User: The target is a bacterial DUF4143 domain-containing protein, with this sequence: MSYYRTPAGVEIDFIIETAKRRPGSDPRVVAVEVKRAERWDRAWEKALLSLSASAGVKVERMIGVYCGTRAYRFGDVQVWPVADFVKALYGGDVF

The starting binder is an antibody Fv: VH: QVQLQQPGAELVQPGTSVRLSCKASGYDLTLHSIHWVKQRPGQGLEWIGEIALFFDTVNYNEKFKTKATLTVDKSSSTAYMQLSSLTSEDSAVYYCTRQGLLYNYLDYWGQGTLVTVSA VL: DIQMTQSPASLSASVGETVTITCRASGNIKLLVAWYQQKQGKSPQLLVYNDDVLADGVPSRFSGSESGTQYSLKINSLQPEDFGSYYCQHGTNTSWTFGSGTKLELK

In silico complex, binder last:
């Protein structure tokens, strides 16, 4: 598990490479943005979308995690309550 | 064990409606979307739509938007698809299938229900 | 919407041969493709997801790959139980598409 700053200087909390690198293939990642707020702000998807548009990486999923109670789908971004995301993580369903 | 249980067959008359059932067990029905797929004899797979309780959404293939209605009864862990105004074009096998939790693939499939619309 | 052009429509092969089935996506978009096997009279079963990840219990003679807009399923050393139909699939949060299918028949 690792994280990095995008070329535009926007930070993403977690970038998780899902498979061992293969010669001639882009890295494959799950990108996760975590917020402590109880209401999701769509502006927080910007870093995820920027990474997804970047050359040299294949973003398999873009996930927002927050302290609210509702899950959402906004385009290709899934937004999850933290409790449900942790349950999925322990279930081995994220990676 | 994850299972999606469907009745084997339905024989119905043209112009009527039928409600197909898909009983889910072995997982949390509120976390995984249920999808419905049509397959006419000798033909390929055609996506009808999905119902996702976790996201509180129902999405349809535009072709089926007026044909199919998807619902879920949480208390019985059963997904339903109602097909309306049946014609011979609706004679097919209909599968229910479960979506992976975070990804767009279908990991478990019901046995399918053969719907025959009598001419 | 993304179209998935699957080829070949049918394929005859002998036990022990290696075969490759392809799907080509319309447009220039990074996709995640899944592959399904459907034996005669049975439900489809997931073989590969996210282009190249084998589903649990799938033999290692199956492999998936991608190159540009082309996605492939390779079956090494065909076994008698591998004959049947194969479908590729792509989905978004709102739209799902299957390829037209490839019928793999014993020569």
């Amino acid at each position: 598990m690792s994280y990095y700053r995008t070329p535009a200087g926007v930070e993403i909390d977690f970038i998780i490479e899902t498979a061992k690198r293969r010669p001639g293939s882009d890295p494959r990642v799950v990108a996760v943005e975590v917020k402590r707020a109880e209401r999701w702000d769509r502006a927080w998807e910007k870093a995820l979308l920027s990474l997804s548009a970047s050359a040299g990486v294949k973003v398999e999923r873009m996930i927002g995690v927050y302290c609210g109670t509702r899950a959402y789908r906004f385009g290709d971004v899934q937004v999850w309550p933290v409790a449900d995301f942790v349950k999925a993580l322990y279930g081995g369903d994220v990676f | 064990q994850v299972q999606l249980q469907q009745p084997g067959a339905e024989l119905v008359q043209p112009g009527t409606s039928v409600r197909l059932s898909c009983k889910a067990s072995g997982y949390d029905l509120t976390l995984h979307s249920i999808h419905w797929v049509k397959q006419r004899p000798g033909q390929g797979l055609e996506w009808i739509g999905e119902i996702a309780l976790f996201f509180d959404t129902v999405n349809y293939n535009e072709k089926f938007k007026t044909k199919a209605t998807l619902t879920v009864d949480k208390s019985s862990s059963t997904a339903y698809m109602q097909l309306s105004s049946l014609t011979s074009e609706d004679s097919a096998v209909y599968y229910c299938t479960r979506q992976g939790l975070l990804y767009n693939y279908l990991d478990y499939w019901g046995q399918g229900t053969l719907v025959t619309v009598s001419a | 919407d993304i179209q998935m052009t699957q080829s070949p429509a049918s394929l005859s092969a002998s036990v022990g041969e290696t075969v490759t089935i392809t799907c080509r996506a319309s447009g220039n978009i990074k996709l995640l493709v899944a592959w399904y096997q459907q034996k005669q009279g049975k439900s489809p079963q997931l073989l590969v997801y996210n282009d190249d990840v084998l589903a649990d219990g799938v033999p290692s003679r199956f492999s998936g790959s991608e190159s540009g807009t082309q996605y492939s399923l390779k079956i090494n050393s065909l076994q008698p139980e591998d004959f049947g139909s194969y479908y590729c699939q792509h989905g978004t949060n709102t739209s799902w598409t299957f390829g037209s299918g490839t019928k793999l028949e014993l020569k």

Where does it sit?

Expert: It covers a surface combining nonpolar residues such as Ile63, Trp80 and Val94 with charged ones such as Arg28, Glu60 and Arg73. Every structure and outcome here is computed by a prediction model, not measured. Binder residues are marked HC (heavy chain) or LC (light chain), unmarked residues are the target's, and numbering is sequential along each chain.

User: What does replacing HC phenylalanine 54 with leucine, in CDR-H2, do?

Expert: It makes a far poorer predicted binder. The original ring rests against Ala71, Trp80 and Asp84, whereas the variant cannot be placed reliably. Leucine may lack the flat face this patch needs.

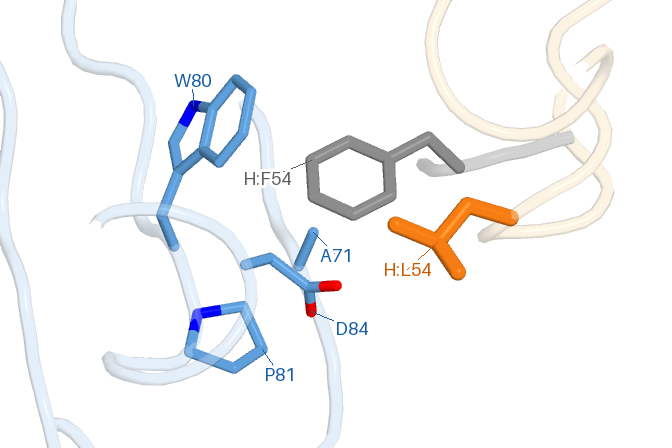
HC phenylalanine 54 to leucine, overlaid on the earlier pose near Ala71, Trp80 and Asp84, with the old side chain gray, the new orange and target residues blue. Only one of the repeated predictions is pictured each time, with dashes for its possible hydrogen bonds; some don't hold up in repeat predictions, and the text doesn't count them.

User: And next door, HC phenylalanine 55 to tyrosine?

Expert: This too is a far poorer predicted binder. HC Phe55 nestles among Ala71, Tyr72, Arg73 and Gln78. The added hydroxyl may fit badly there, but no dependable pose emerges to show it.

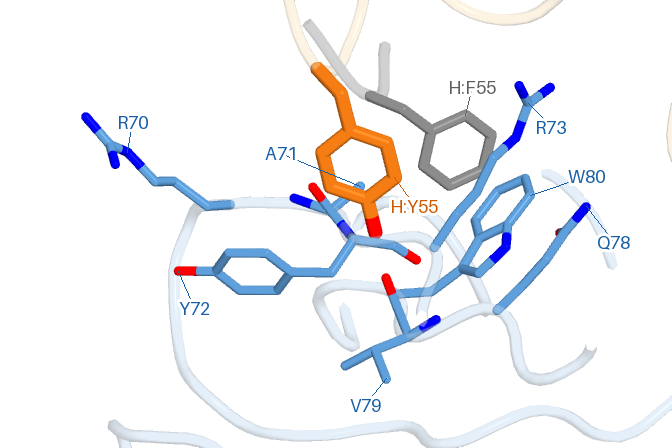
HC phenylalanine 55 to tyrosine, overlaid on the earlier pose near Ala71, Tyr72, Arg73 and Gln78.

User: What about HC glutamate 50 to tyrosine, in the same loop?

Expert: Predicted binding is far poorer, and the placement becomes uncertain. Glutamate forms a salt bridge with Arg73, which a bulky, neutral ring cannot reproduce.

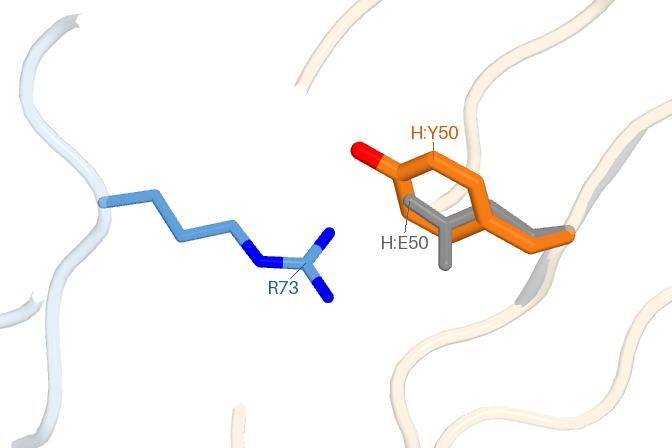
HC glutamate 50 to tyrosine, overlaid on the earlier pose beside Arg73.

User: Suppose HC glutamate 50 to tryptophan comes with HC leucine 101 to lysine, in CDR-H3?

Expert: The pair gives a far poorer predicted binder, with no trustworthy pose. Arg73 loses its acidic partner, and a charge replaces the leucine lying against Trp80, Ala88 and Asp93. Either could be responsible, so the start remains the working design.

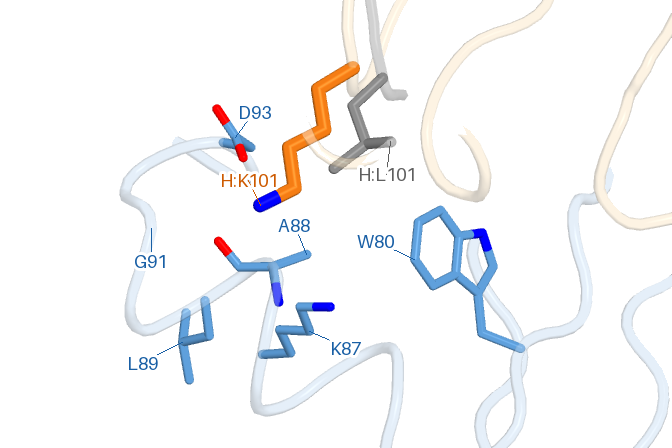
HC leucine 101 to lysine, overlaid on the earlier pose near Trp80, Ala88 and Asp93.

User: How do HC asparagine 104 to serine, in CDR-H3, and LC aspartate 52 to tryptophan, in CDR-L2, fare together?

Expert: They make a better predicted binder, and both enter the working design. Either residue at HC 104 only grazes Arg61. LC Trp52 trades salt bridges with Arg22 and Arg28 for close contact with both, plausibly because its broad ring suits arginine. LC Glu66 now pairs with Arg28, while LC Asn50 loses its hydrogen bond there. Neither replacement can be credited alone.

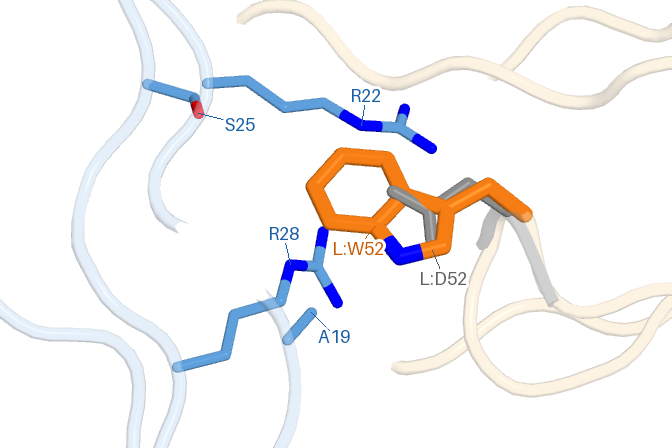
LC aspartate 52 to tryptophan, with Arg22, Ser25 and Arg28.

User: What about HC alanine 52 to leucine with HC phenylalanine 54 to tyrosine?

Expert: That is a poorer predicted binder. HC Tyr54 keeps the ring's contacts and adds a hydrogen bond to Asp84, while HC Leu52, like alanine, hardly meets Arg73. However, the salt bridge from HC Glu50 disappears, as does the contact of HC Leu102 with Trp80, possibly outweighing the gains.

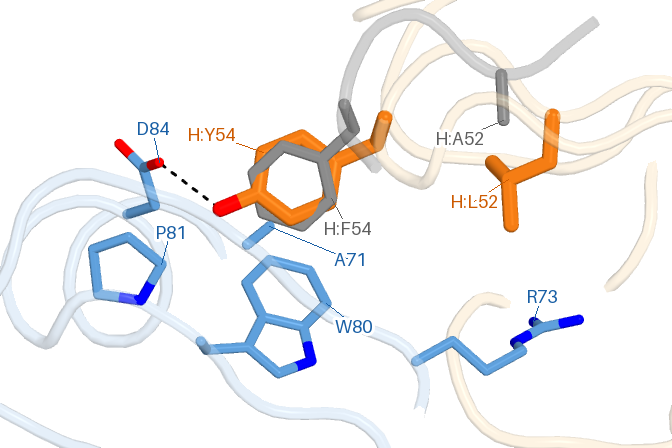
HC alanine 52 to leucine and HC phenylalanine 54 to tyrosine, with Arg73, Trp80 and Asp84.

User: And HC leucine 102 to asparagine, in CDR-H3?

Expert: The result is a poorer predicted binder. Leucine sits among Ile63, Trp80 and Val94. Asparagine still meets Trp80 and leans on Arg61, but loses Ile63, Val94 and a backbone hydrogen bond to Gln78. A polar amide probably suits this greasy pocket badly.

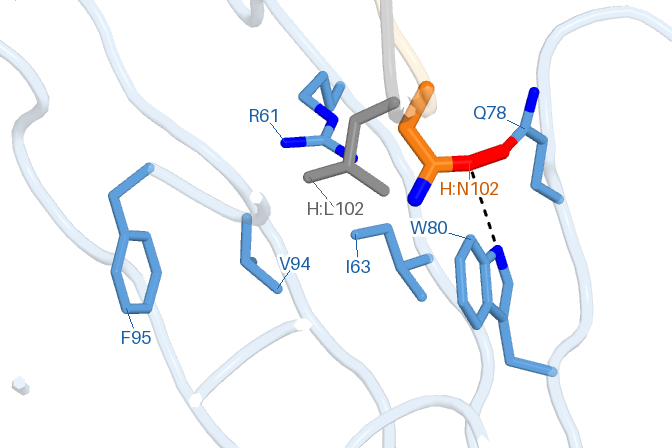
HC leucine 102 to asparagine, with Arg61, Ile63, Trp80 and Val94.

User: What happens with HC tyrosine 103 to glutamine?

Expert: It yields a poorer predicted binder. The ring's contact with Glu60 gives way to a hydrogen bond with the backbone of Val94, apparently too little to repay the lost surface.

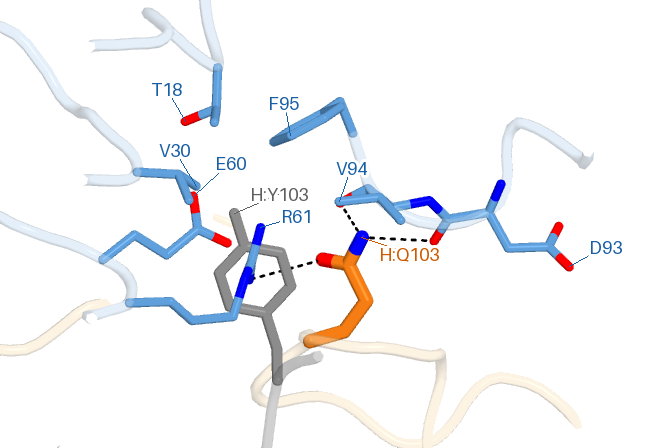
HC tyrosine 103 to glutamine, with Glu60 and Val94.

User: And HC glutamine 99 to asparagine, earlier in that loop?

Expert: This is a better predicted binder and becomes the working design. Direct contacts don't explain it: glutamine merely brushes Arg73, and asparagine Arg61. The shorter side chain may let the loops resettle. HC Leu31 gains Trp80 and Ala88, and HC His32 gains Asp93, while HC Leu101 releases Ala88 and Asp93, and HC Leu102 loses its backbone bond to Arg61.

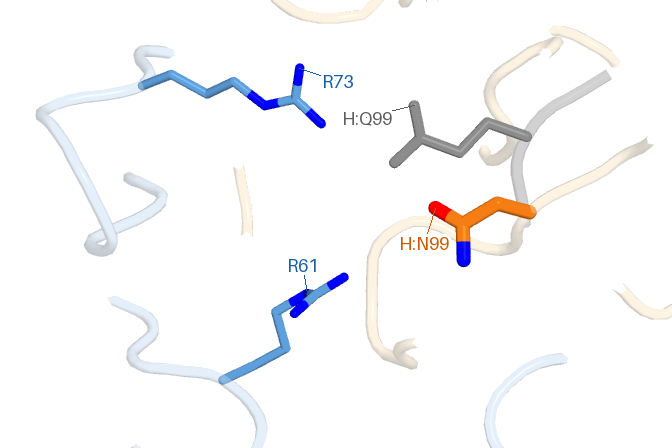
HC glutamine 99 to asparagine, with Arg61 and Arg73.

User: In CDR-L1, what of LC leucine 31 to arginine plus LC leucine 32 to glutamate?

Expert: Together they give a far poorer predicted binder. Originally, LC Leu31 bonds through its backbone to Lys58, and LC Leu32 lies against Arg28 and Glu60. LC Glu32 forms a salt bridge with Arg61, but LC Arg31, though bonded to the Glu60 backbone, brings a like charge close to that same arginine. The binder shifts, breaking the salt bridge between HC Asp28 and Lys87. Repulsion may contribute.

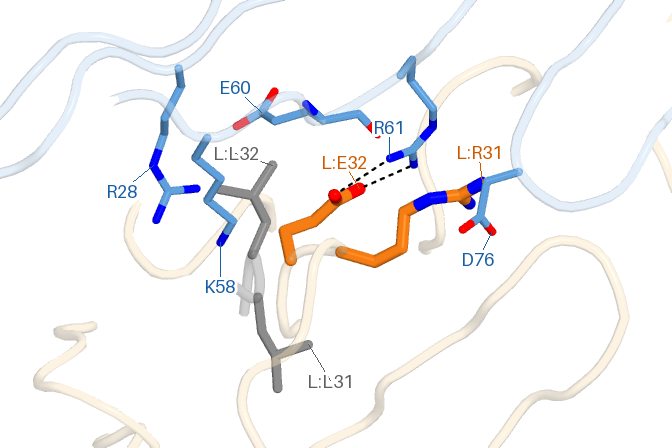
LC leucine 31 to arginine and LC leucine 32 to glutamate, with Arg28, Lys58, Glu60 and Arg61.

User: How about LC lysine 30 to methionine with LC aspartate 51 to asparagine?

Expert: The variant is a far poorer predicted binder, with no credible placement. LC Lys30 donates hydrogen bonds to the backbone of Ser52, Ser54 and Val57, which methionine cannot do. LC Asp51 forms salt bridges with Arg28 and Lys58, which need its charge. The trial cannot separate these losses.

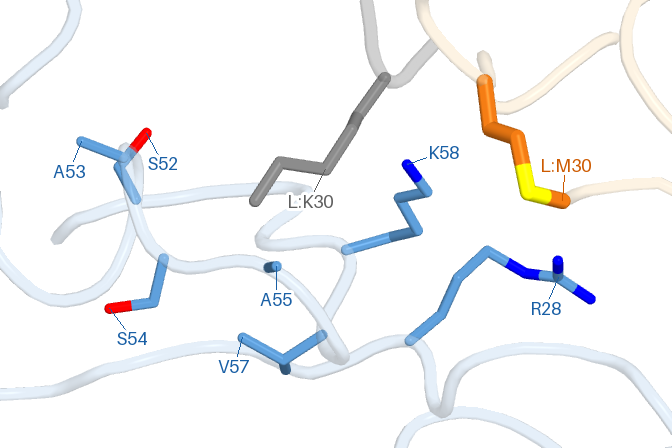
LC lysine 30 to methionine, with Ser52, Ser54 and Val57.

User: What does HC phenylalanine 55 to tryptophan do?

Expert: It makes a poorer predicted binder. Tryptophan keeps most of the ring's neighbors and bonds to the Tyr72 backbone, but loses Trp80, while HC Leu102 loses Phe85. Taken with the tyrosine result, this suggests a preference for a plain, nonpolar ring.

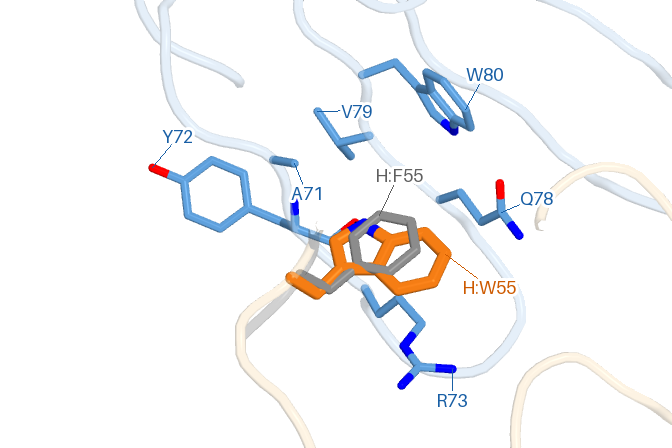
HC phenylalanine 55 to tryptophan, with Tyr72, Arg73, Gln78 and Trp80.

User: And HC threonine 57 to serine, also in CDR-H2?

Expert: Predicted binding is about the same, so threonine stays. Its hydrogen bond to Arg73 is lost with serine, but the backbone of LC Asn93 gains one to that residue, perhaps compensating.

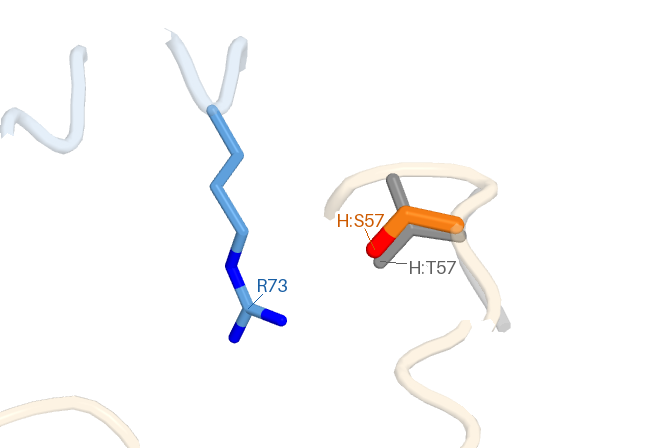
HC threonine 57 to serine, beside Arg73.

User: What about HC tyrosine 103 to phenylalanine?

Expert: It is an equally good predicted binder, more or less, and is not carried forward. Phenylalanine keeps the Val94 contact and the backbone bond to Arg61, and adds Glu60 and Asp93, though HC His32 loses Asp93. The hydroxyl seems dispensable.

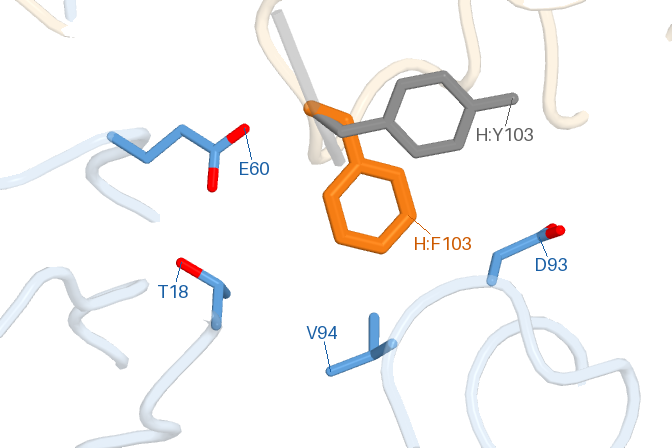
HC tyrosine 103 to phenylalanine, with Glu60, Asp93 and Val94.

User: And HC tyrosine 103 to arginine?

Expert: Arginine gives a better predicted binder and joins the working design. It keeps tyrosine's contacts, reaches Thr18, bonds to the Val94 backbone and forms a salt bridge with Glu60. HC His32 also gains a hydrogen bond to Asp93. Arginine seems to supply the bulk glutamine lacks, plus a charge neither ring offers.

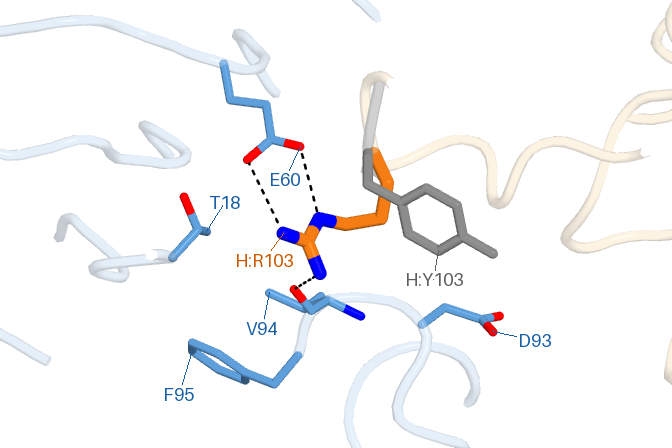
HC tyrosine 103 to arginine, with Thr18, Glu60 and Val94.

User: What of HC glutamate 50 to tyrosine combined with HC phenylalanine 55 to serine?

Expert: This is a far poorer predicted binder, whose position is unresolved. Both the salt bridge to Arg73 and the ring reaching from Ala71 to Trp80 are removed. HC Tyr50 was already very costly alone, so serine's share is unknown.

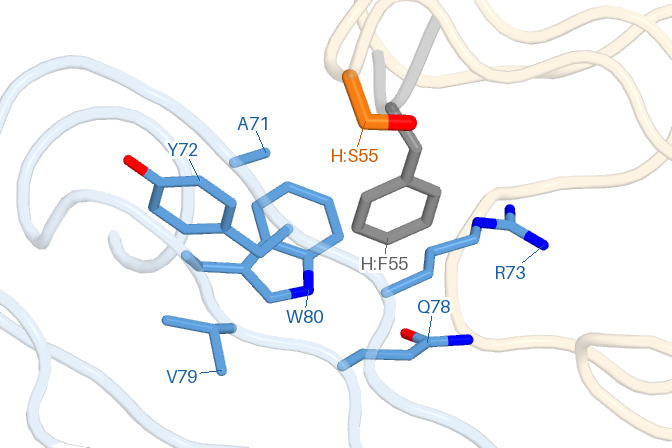
HC phenylalanine 55 to serine, overlaid on the earlier pose near Ala71, Arg73 and Trp80.

User: Which design comes out best?

Expert: The one combining HC glutamine 99 to asparagine, HC tyrosine 103 to arginine, HC asparagine 104 to serine and LC aspartate 52 to tryptophan. It is a far better predicted binder than the start, with a confidently modelled interface.

Its sequence is: VH: QVQLQQPGAELVQPGTSVRLSCKASGYDLTLHSIHWVKQRPGQGLEWIGEIALFFDTVNYNEKFKTKATLTVDKSSSTAYMQLSSLTSEDSAVYYCTRNGLLRSYLDYWGQGTLVTVSA VL: DIQMTQSPASLSASVGETVTITCRASGNIKLLVAWYQQKQGKSPQLLVYNDWVLADGVPSRFSGSESGTQYSLKINSLQPEDFGSYYCQHGTNTSWTFGSGTKLELK

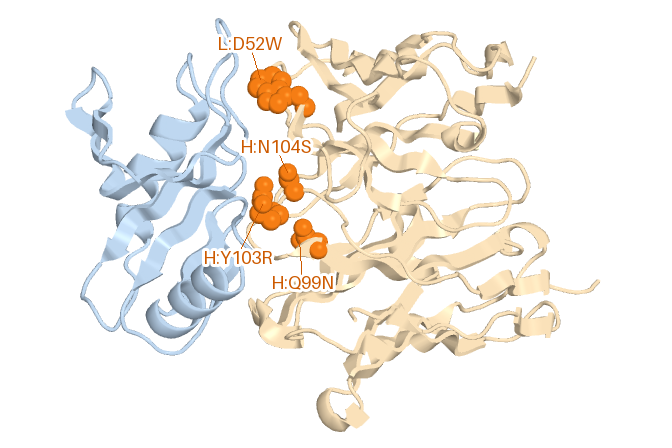
The whole final complex, with the target pale blue, the binder pale orange and side chains that differ from the start as orange spheres.

User: So what does this target want from a binder?

Expert: The predictions favor a nonpolar center around Trp80, with phenylalanines at HC 54 and 55 and leucine at HC 102, supported by HC Leu31 and HC Leu101. Around it they favor matched charges: glutamate at HC 50 for Arg73, and arginine at HC 103 for Glu60. The shorter asparagine is preferred at HC 99.

On evidence from paired replacements, they also favor LC Trp52 against Arg22 and Arg28 alongside HC Ser104, and keeping LC Lys30, LC Asp51 and the leucines at LC 31 and 32.

They disfavor aromatics at HC 50, polar groups in the center, and charging LC 31 and 32 together. A new hydrogen bond or salt bridge is not expected to help if it costs close nonpolar contact or an existing charge pair.